Varying a minibinder against a YheC/YheD family protein

The target was a YheC/YheD family protein from Cohnella ginsengisoli, possibly a single domain of it. Its sequence was: MKQDGRRFDFRVMVQMNPAGQWETTGIIGRLAHPRKIVTNYHAGGTPLPMETLMKTHLEKAGRTSRGYRRELSKLGVDVALVLGKRFPGLKEIGIDVAVDTALKPWILEVNTLPDPYIFLRLPDRGVYRRIRKYAIAYGRFRRGTRASVNSKRGRIGKK

The starting binder, a minibinder of 65 residues, was: DLRIRIRLRLENGDTYDAEIEGDKLYIHGRDSGDDEIRDIINLMRDLASIVVNKSDFEVIVRPIR

Co-folded model of the target and the binder:
């Protein structure tokens, strides 16, 4: 899918929430640099809200941004459910999603060690805060800093 | 002609690739024995069916040599 001759895709963050359910916690678009072709993985794209990238495409198709966000969020949870059956300890995934001209989402890549920091680029700072909050709640991997081994406390699960 | 790639990157460094082309699902996997490859086939089939809303792919496995 292209916007003004530039390719774009989405990163969909899916995490186990404190209630023990998979939840899509973030969706962010990446608009490719004008001179670069994104293949399977890409650096240097411009991060943008999903709504910004899809606005004109959804209007042309008579669809709402809220509805499309729900569709991408459901895709994220469905993928997480499939992977969680095979990998019971899995708590997070990152999904790279392409969209075709019929607005249908397609999976490009699924990562089980997603980098959440791109979500700091969203205007809504609550997205990254929620991602971090969930990660703290389920992940000793996130809190398991060996540099702070002396400070292990009951702050686990705090927010 | 639409080719879609599904790459699963695991925490331990293992990578499994599948490609969807029409009604075909290509899977690139390790030569690891029947039970493990069967599990990966089923996983990739389930992932592919999420995106194409069908499950009747012709599955073609290409082991890594």

The target site comprised a helical face bearing D78, V79, V82, L83 and R86, the adjoining F87, and a strand from K104 to N111 that led into a loop at T112 and L113. The binder's first strand paired with the target strand, while its helix lay against the helical face. All structures and outcomes here were computed, and none rests on a measured affinity. Each variant was made from the running best and compared with it.

The first variant carried E11A. Binder E11, in a loop, packed on target L113 and made a hydrogen bond to T112 that involved backbone atoms. The predicted effect was positive, and this became the running best. Alanine kept both contacts, suggesting that the acidic side chain was unnecessary, although the contacts did not explain the gain.

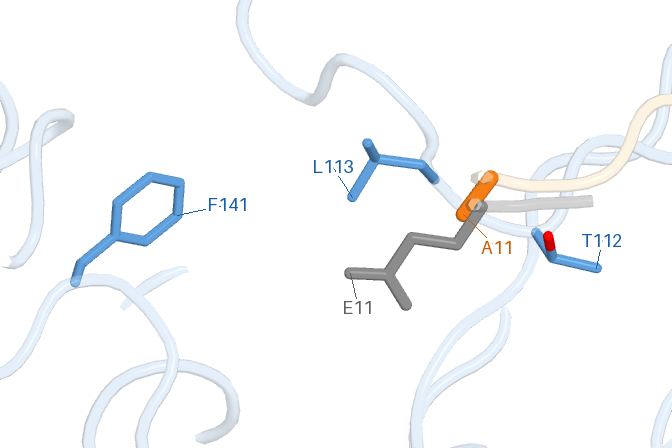
Binder change E11A beside target T112, L113 and F141, with the old side chain gray, the new one orange and target residues blue. Here and below, any dashes link polar atoms that lie close in one sampled model; a bond that most other predictions lack is treated as absent in the text.

The next variant combined R9I, L43F and V52P. Binder R9 formed a salt bridge with target E109, packed on N111 and paired its backbone with V110 and T112. On the binder helix, L43 touched target V82, L83 and R86, and V52 touched W106. The combination was computed to be highly unfavorable, and no reliable bound structure emerged. Proline may have distorted the helix, or phenylalanine crowded the interface, but the causes could not be separated.

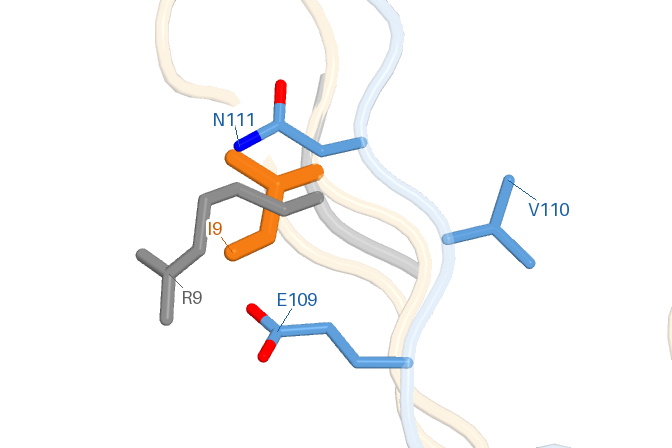
Binder change R9I with target E109, V110 and N111.

R5N, R9V and L43F altered the same R9 and L43, along with binder R5, which only grazed target I107 and L108. Predicted affinity fell sharply, and the binder's placement was again uncertain. Proline was thus not required for such a loss; suspicion fell on the shared features, a branched hydrophobic residue at 9 and a ring at 43.

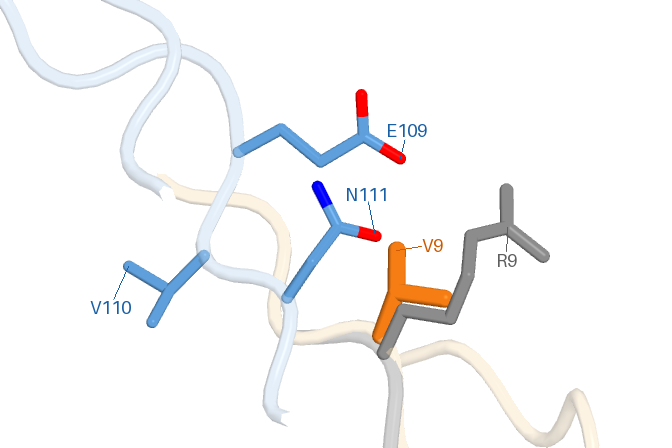
Binder change R9V with target E109, V110 and N111.

N42Q lengthened a binder helix residue that had no consistent target contact. The predicted effect was neutral. Glutamine reached target R86, but this peripheral contact apparently added little, and the change was not kept.

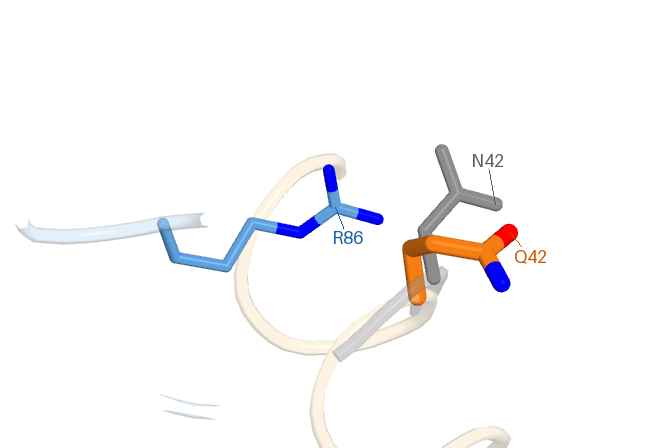
Binder change N42Q with target R86.

L8Y, R9L and L10P rewrote the pairing strand, where binder L8 touched target V110, R9 bridged to E109 and L10 touched F87. This was a far poorer predicted binder, with no dependable docking arrangement. Proline lacks an amide hydrogen and constrains the backbone, so it could have disrupted the strand, though either companion might also have contributed.

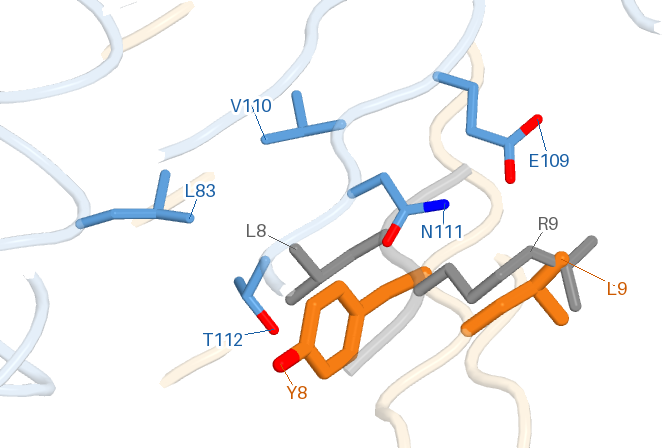
Binder changes R9L and L8Y, laid onto the earlier design's pose, with target L83 and E109 to T112.

R9K alone replaced the binder's partner for target E109. Predicted affinity held steady, and arginine was retained. Lysine preserved the backbone pairing and the packing on N111 but lost the salt bridge, which suggested that the bridge was dispensable.

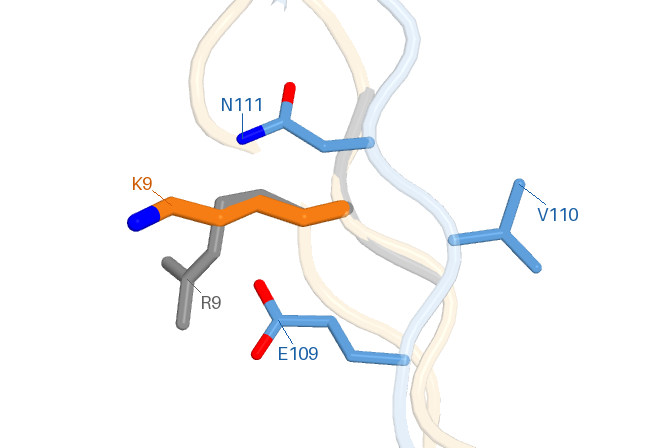
Binder change R9K with target E109, V110 and N111.

I4Y, L43I and F57Y came together. Binder I4 packed on target W106, L43 lay against V82, L83 and R86, and F57 had no regular contact. Predicted affinity rose greatly, and all three changes entered the running best. Y4 packed on both W106 and I107 and hydrogen-bonded to the I107 backbone. I43 traded V82 for F87, while Y57 stayed off the interface. Tyrosine's ability to pack and hydrogen-bond at once offered a plausible reason, as did the reshaped helix contact, but neither was tested alone.

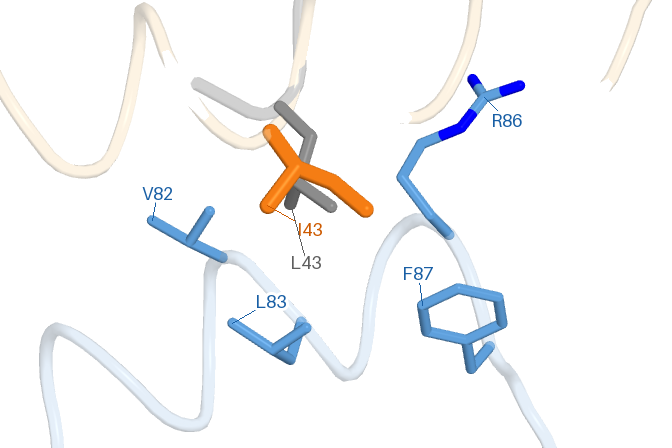
Binder change L43I with target V82, L83, R86 and F87.

R7H and L8Y returned to the binder strand. R7 paired its backbone with target L108 and V110 and packed on E109, while L8 touched V110. The predicted effect was strongly negative, leaving no trustworthy model of the complex. Both variants containing L8Y had now fared badly, hinting that a ring was too bulky there, although histidine could have shared the blame.

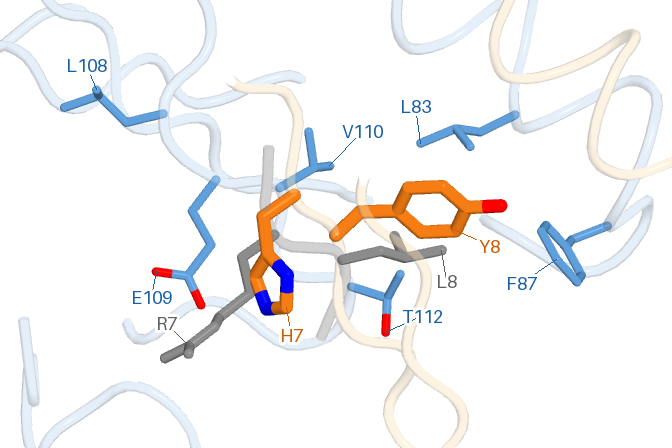
Binder changes R7H and L8Y with target L83, F87, L108, E109, V110 and T112.

R5Q, L8M and R9E changed the binder's light touch on target I107 and L108, its packing on V110 and its salt bridge to E109, respectively. The result was computed to be about equal to the running best and was set aside. Q5 remained marginal, M8 brushed L83 and V110, and E9 sat near the like-charged E109 with its backbone bonds intact. Tolerance of this charge reversal implied that strand pairing mattered more than charge.

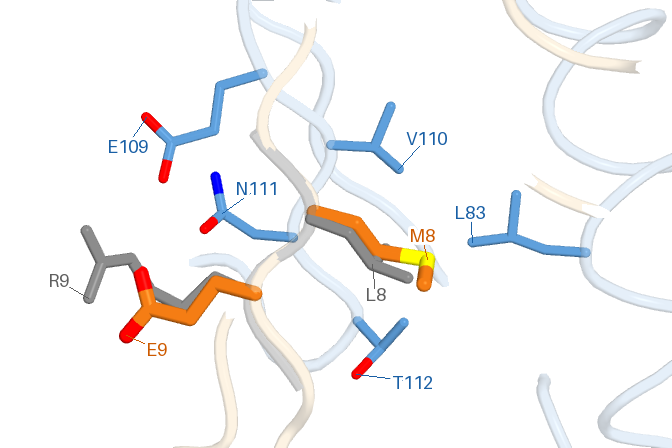
Binder changes R9E and L8M with target L83 and E109 to T112.

I50K put a charge where the binder helix packed on target D78, V79 and I107. It was expected neither to help nor to hurt, and was not adopted. Lysine touched only D78; proximity to that acid may have offset the lost hydrophobic packing, though no salt bridge appeared.

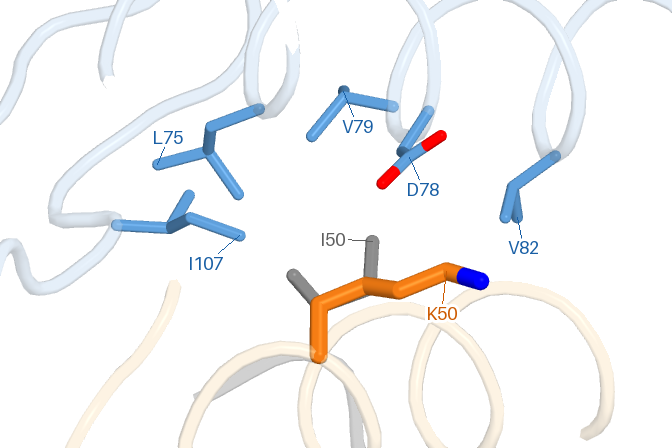
Binder change I50K with target L75, D78, V79, V82 and I107.

R5M removed the charge from the binder residue that skimmed target I107 and L108. Predicted affinity was essentially unchanged, so R5 stayed. Methionine made equally faint contact, probably too little for its hydrophobicity to count.

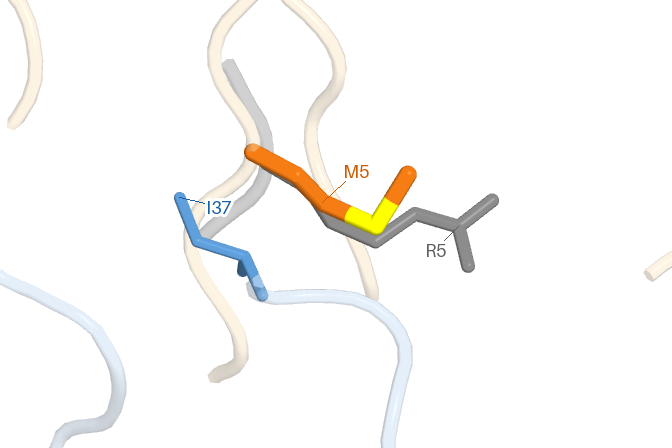
Binder change R5M with target I37.

A11F enlarged the binder loop residue that met target T112 and L113. The predicted effect was negligible, and alanine remained. Phenylalanine kept the same contacts and binder R9 gained a hydrogen bond to T112, but the ring seemingly found nothing further to grip.

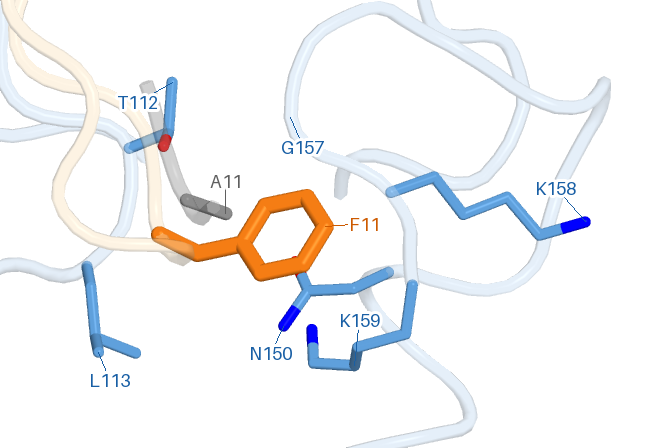
Binder change A11F with target T112, L113, N150, G157, K158 and K159.

I43Y placed a ring where the binder packed on target L83, R86 and F87. The change was expected to hurt and was discarded. Tyrosine touched the same residues, so the contacts alone gave no explanation. A poorer fit for a bulky side chain would, however, agree with both variants containing L43F.

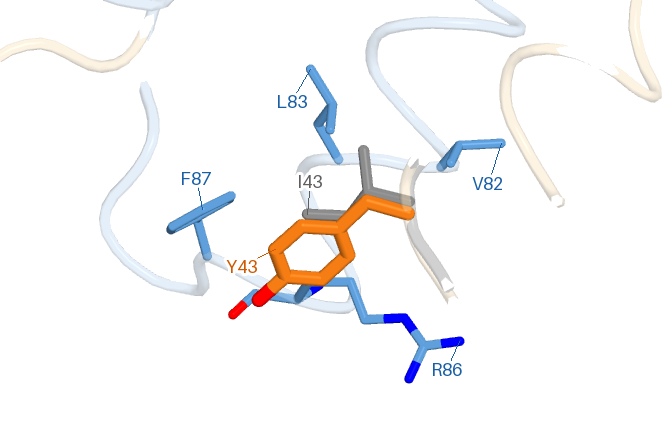
Binder change I43Y with target V82, L83, R86 and F87.

N53G and I64K altered binder loop residues with no lasting target contacts. The pair was computed to be favorable and joined the running best. Neither new residue engaged the target, but binder I43 gained contact with V82 while L47 lost L83. The benefit was presumably indirect, perhaps through loop geometry or a more polar surface, and could not be assigned to either change.

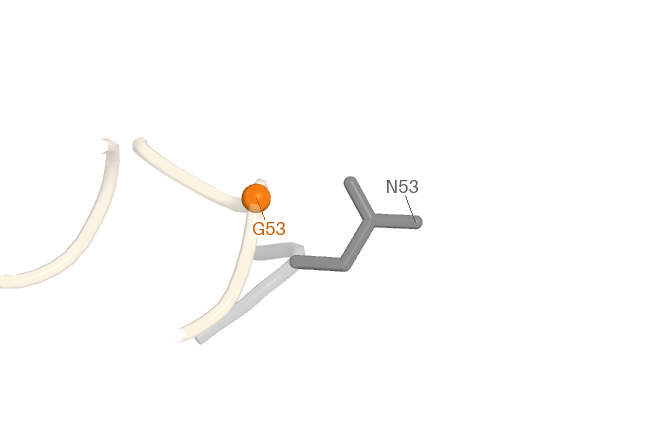
Binder change N53G, with no target residue near enough to be drawn.

R5L tried leucine at the binder's glancing contact with target I107 and L108. Predicted affinity neither rose nor fell, and arginine stayed. Leucine also scarcely reached them, consistent with a position at the margin of the interface.

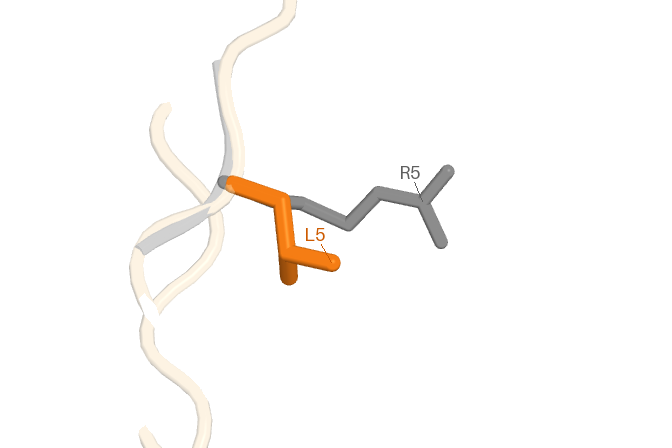
Binder change R5L, with no target residue near enough to be drawn.

D46E extended a binder helix residue that packed on target V82. This was a comparable predicted binder and was not carried forward. Glutamate kept that packing and added a salt bridge to K85, whose value may have been limited by exposure to water.

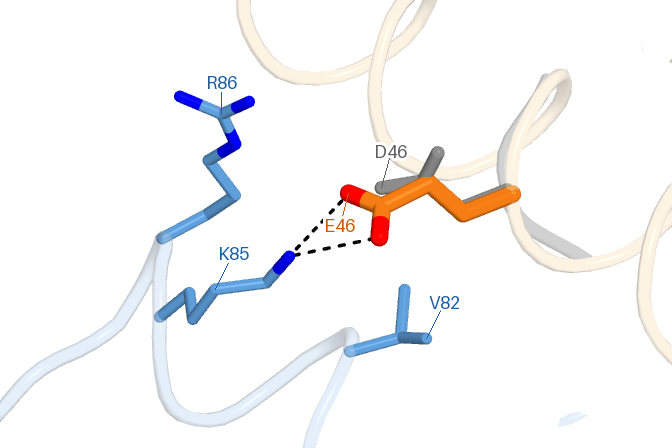
Binder change D46E with target V82, K85 and R86.

N42Q was then paired with E58N. Binder N42 by now packed on target R86, whereas E58 had no steady partner. The predicted effect was neutral, and neither was kept. Q42 touched R86 and N58 remained out of contact, so the interface was much as before.

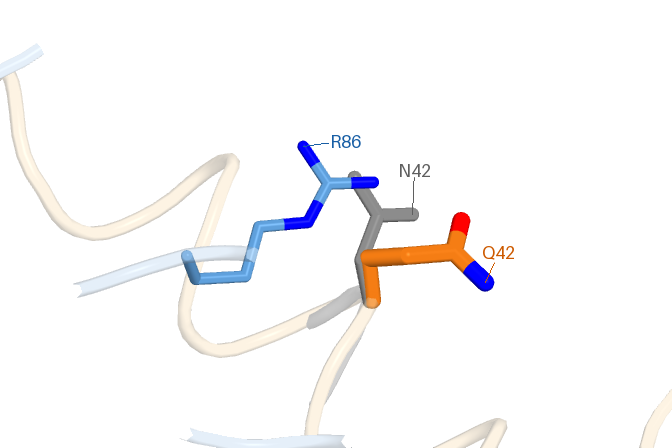
Binder change N42Q with target R86, the old binder laid onto the new pose.

E19L changed a residue on the binder's second strand that did not engage the target. Predicted affinity stayed level, and glutamate was retained. Leucine likewise found no partner, the likely reason it made no difference.

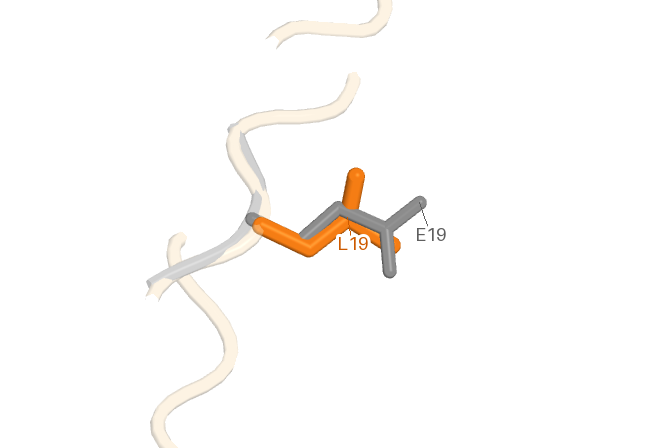
Binder change E19L, with no target residue near enough to be drawn.

The best design overall carried I4Y, E11A, L43I, N53G, F57Y and I64K. It was a far better predicted binder than the start, with a confidently modelled interface. Its sequence was: DLRYRIRLRLANGDTYDAEIEGDKLYIHGRDSGDDEIRDIINIMRDLASIVVGKSDYEVIVRPKR

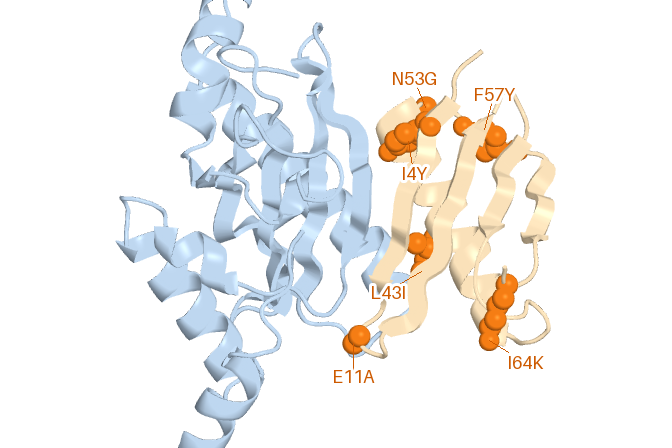
The final complex, with the target pale blue, the binder pale orange and side chains that differ from the start as orange spheres.

For this target, the predictions favored a binder strand whose backbone at positions 7 and 9 paired with target L108, V110 and T112. Around it, binder L2, Y4 and V51 covered W106, with the tyrosine also bonding to the I107 backbone. Leucines at 8 and 10 met V110 and F87, and alanine sufficed at 11. On the binder helix, the predictions favored an aliphatic residue at 43 against target V82, L83, R86 and F87, supported by L47 on V79 and V82. Polar D39, N42 and D46 lined the edge, with D39 bridging to R86.

Binder position 9 accepted long polar side chains of either charge, 50 accepted lysine, and hydrophobic residues at 5 or an added salt bridge at 46 brought no predicted gain. The predictions argued most directly against an aromatic ring at 43. Tyrosine at 8, histidine at 7, branched hydrophobic residues at 9 and proline at 10 or 52 also warranted caution, though each was seen only alongside other changes.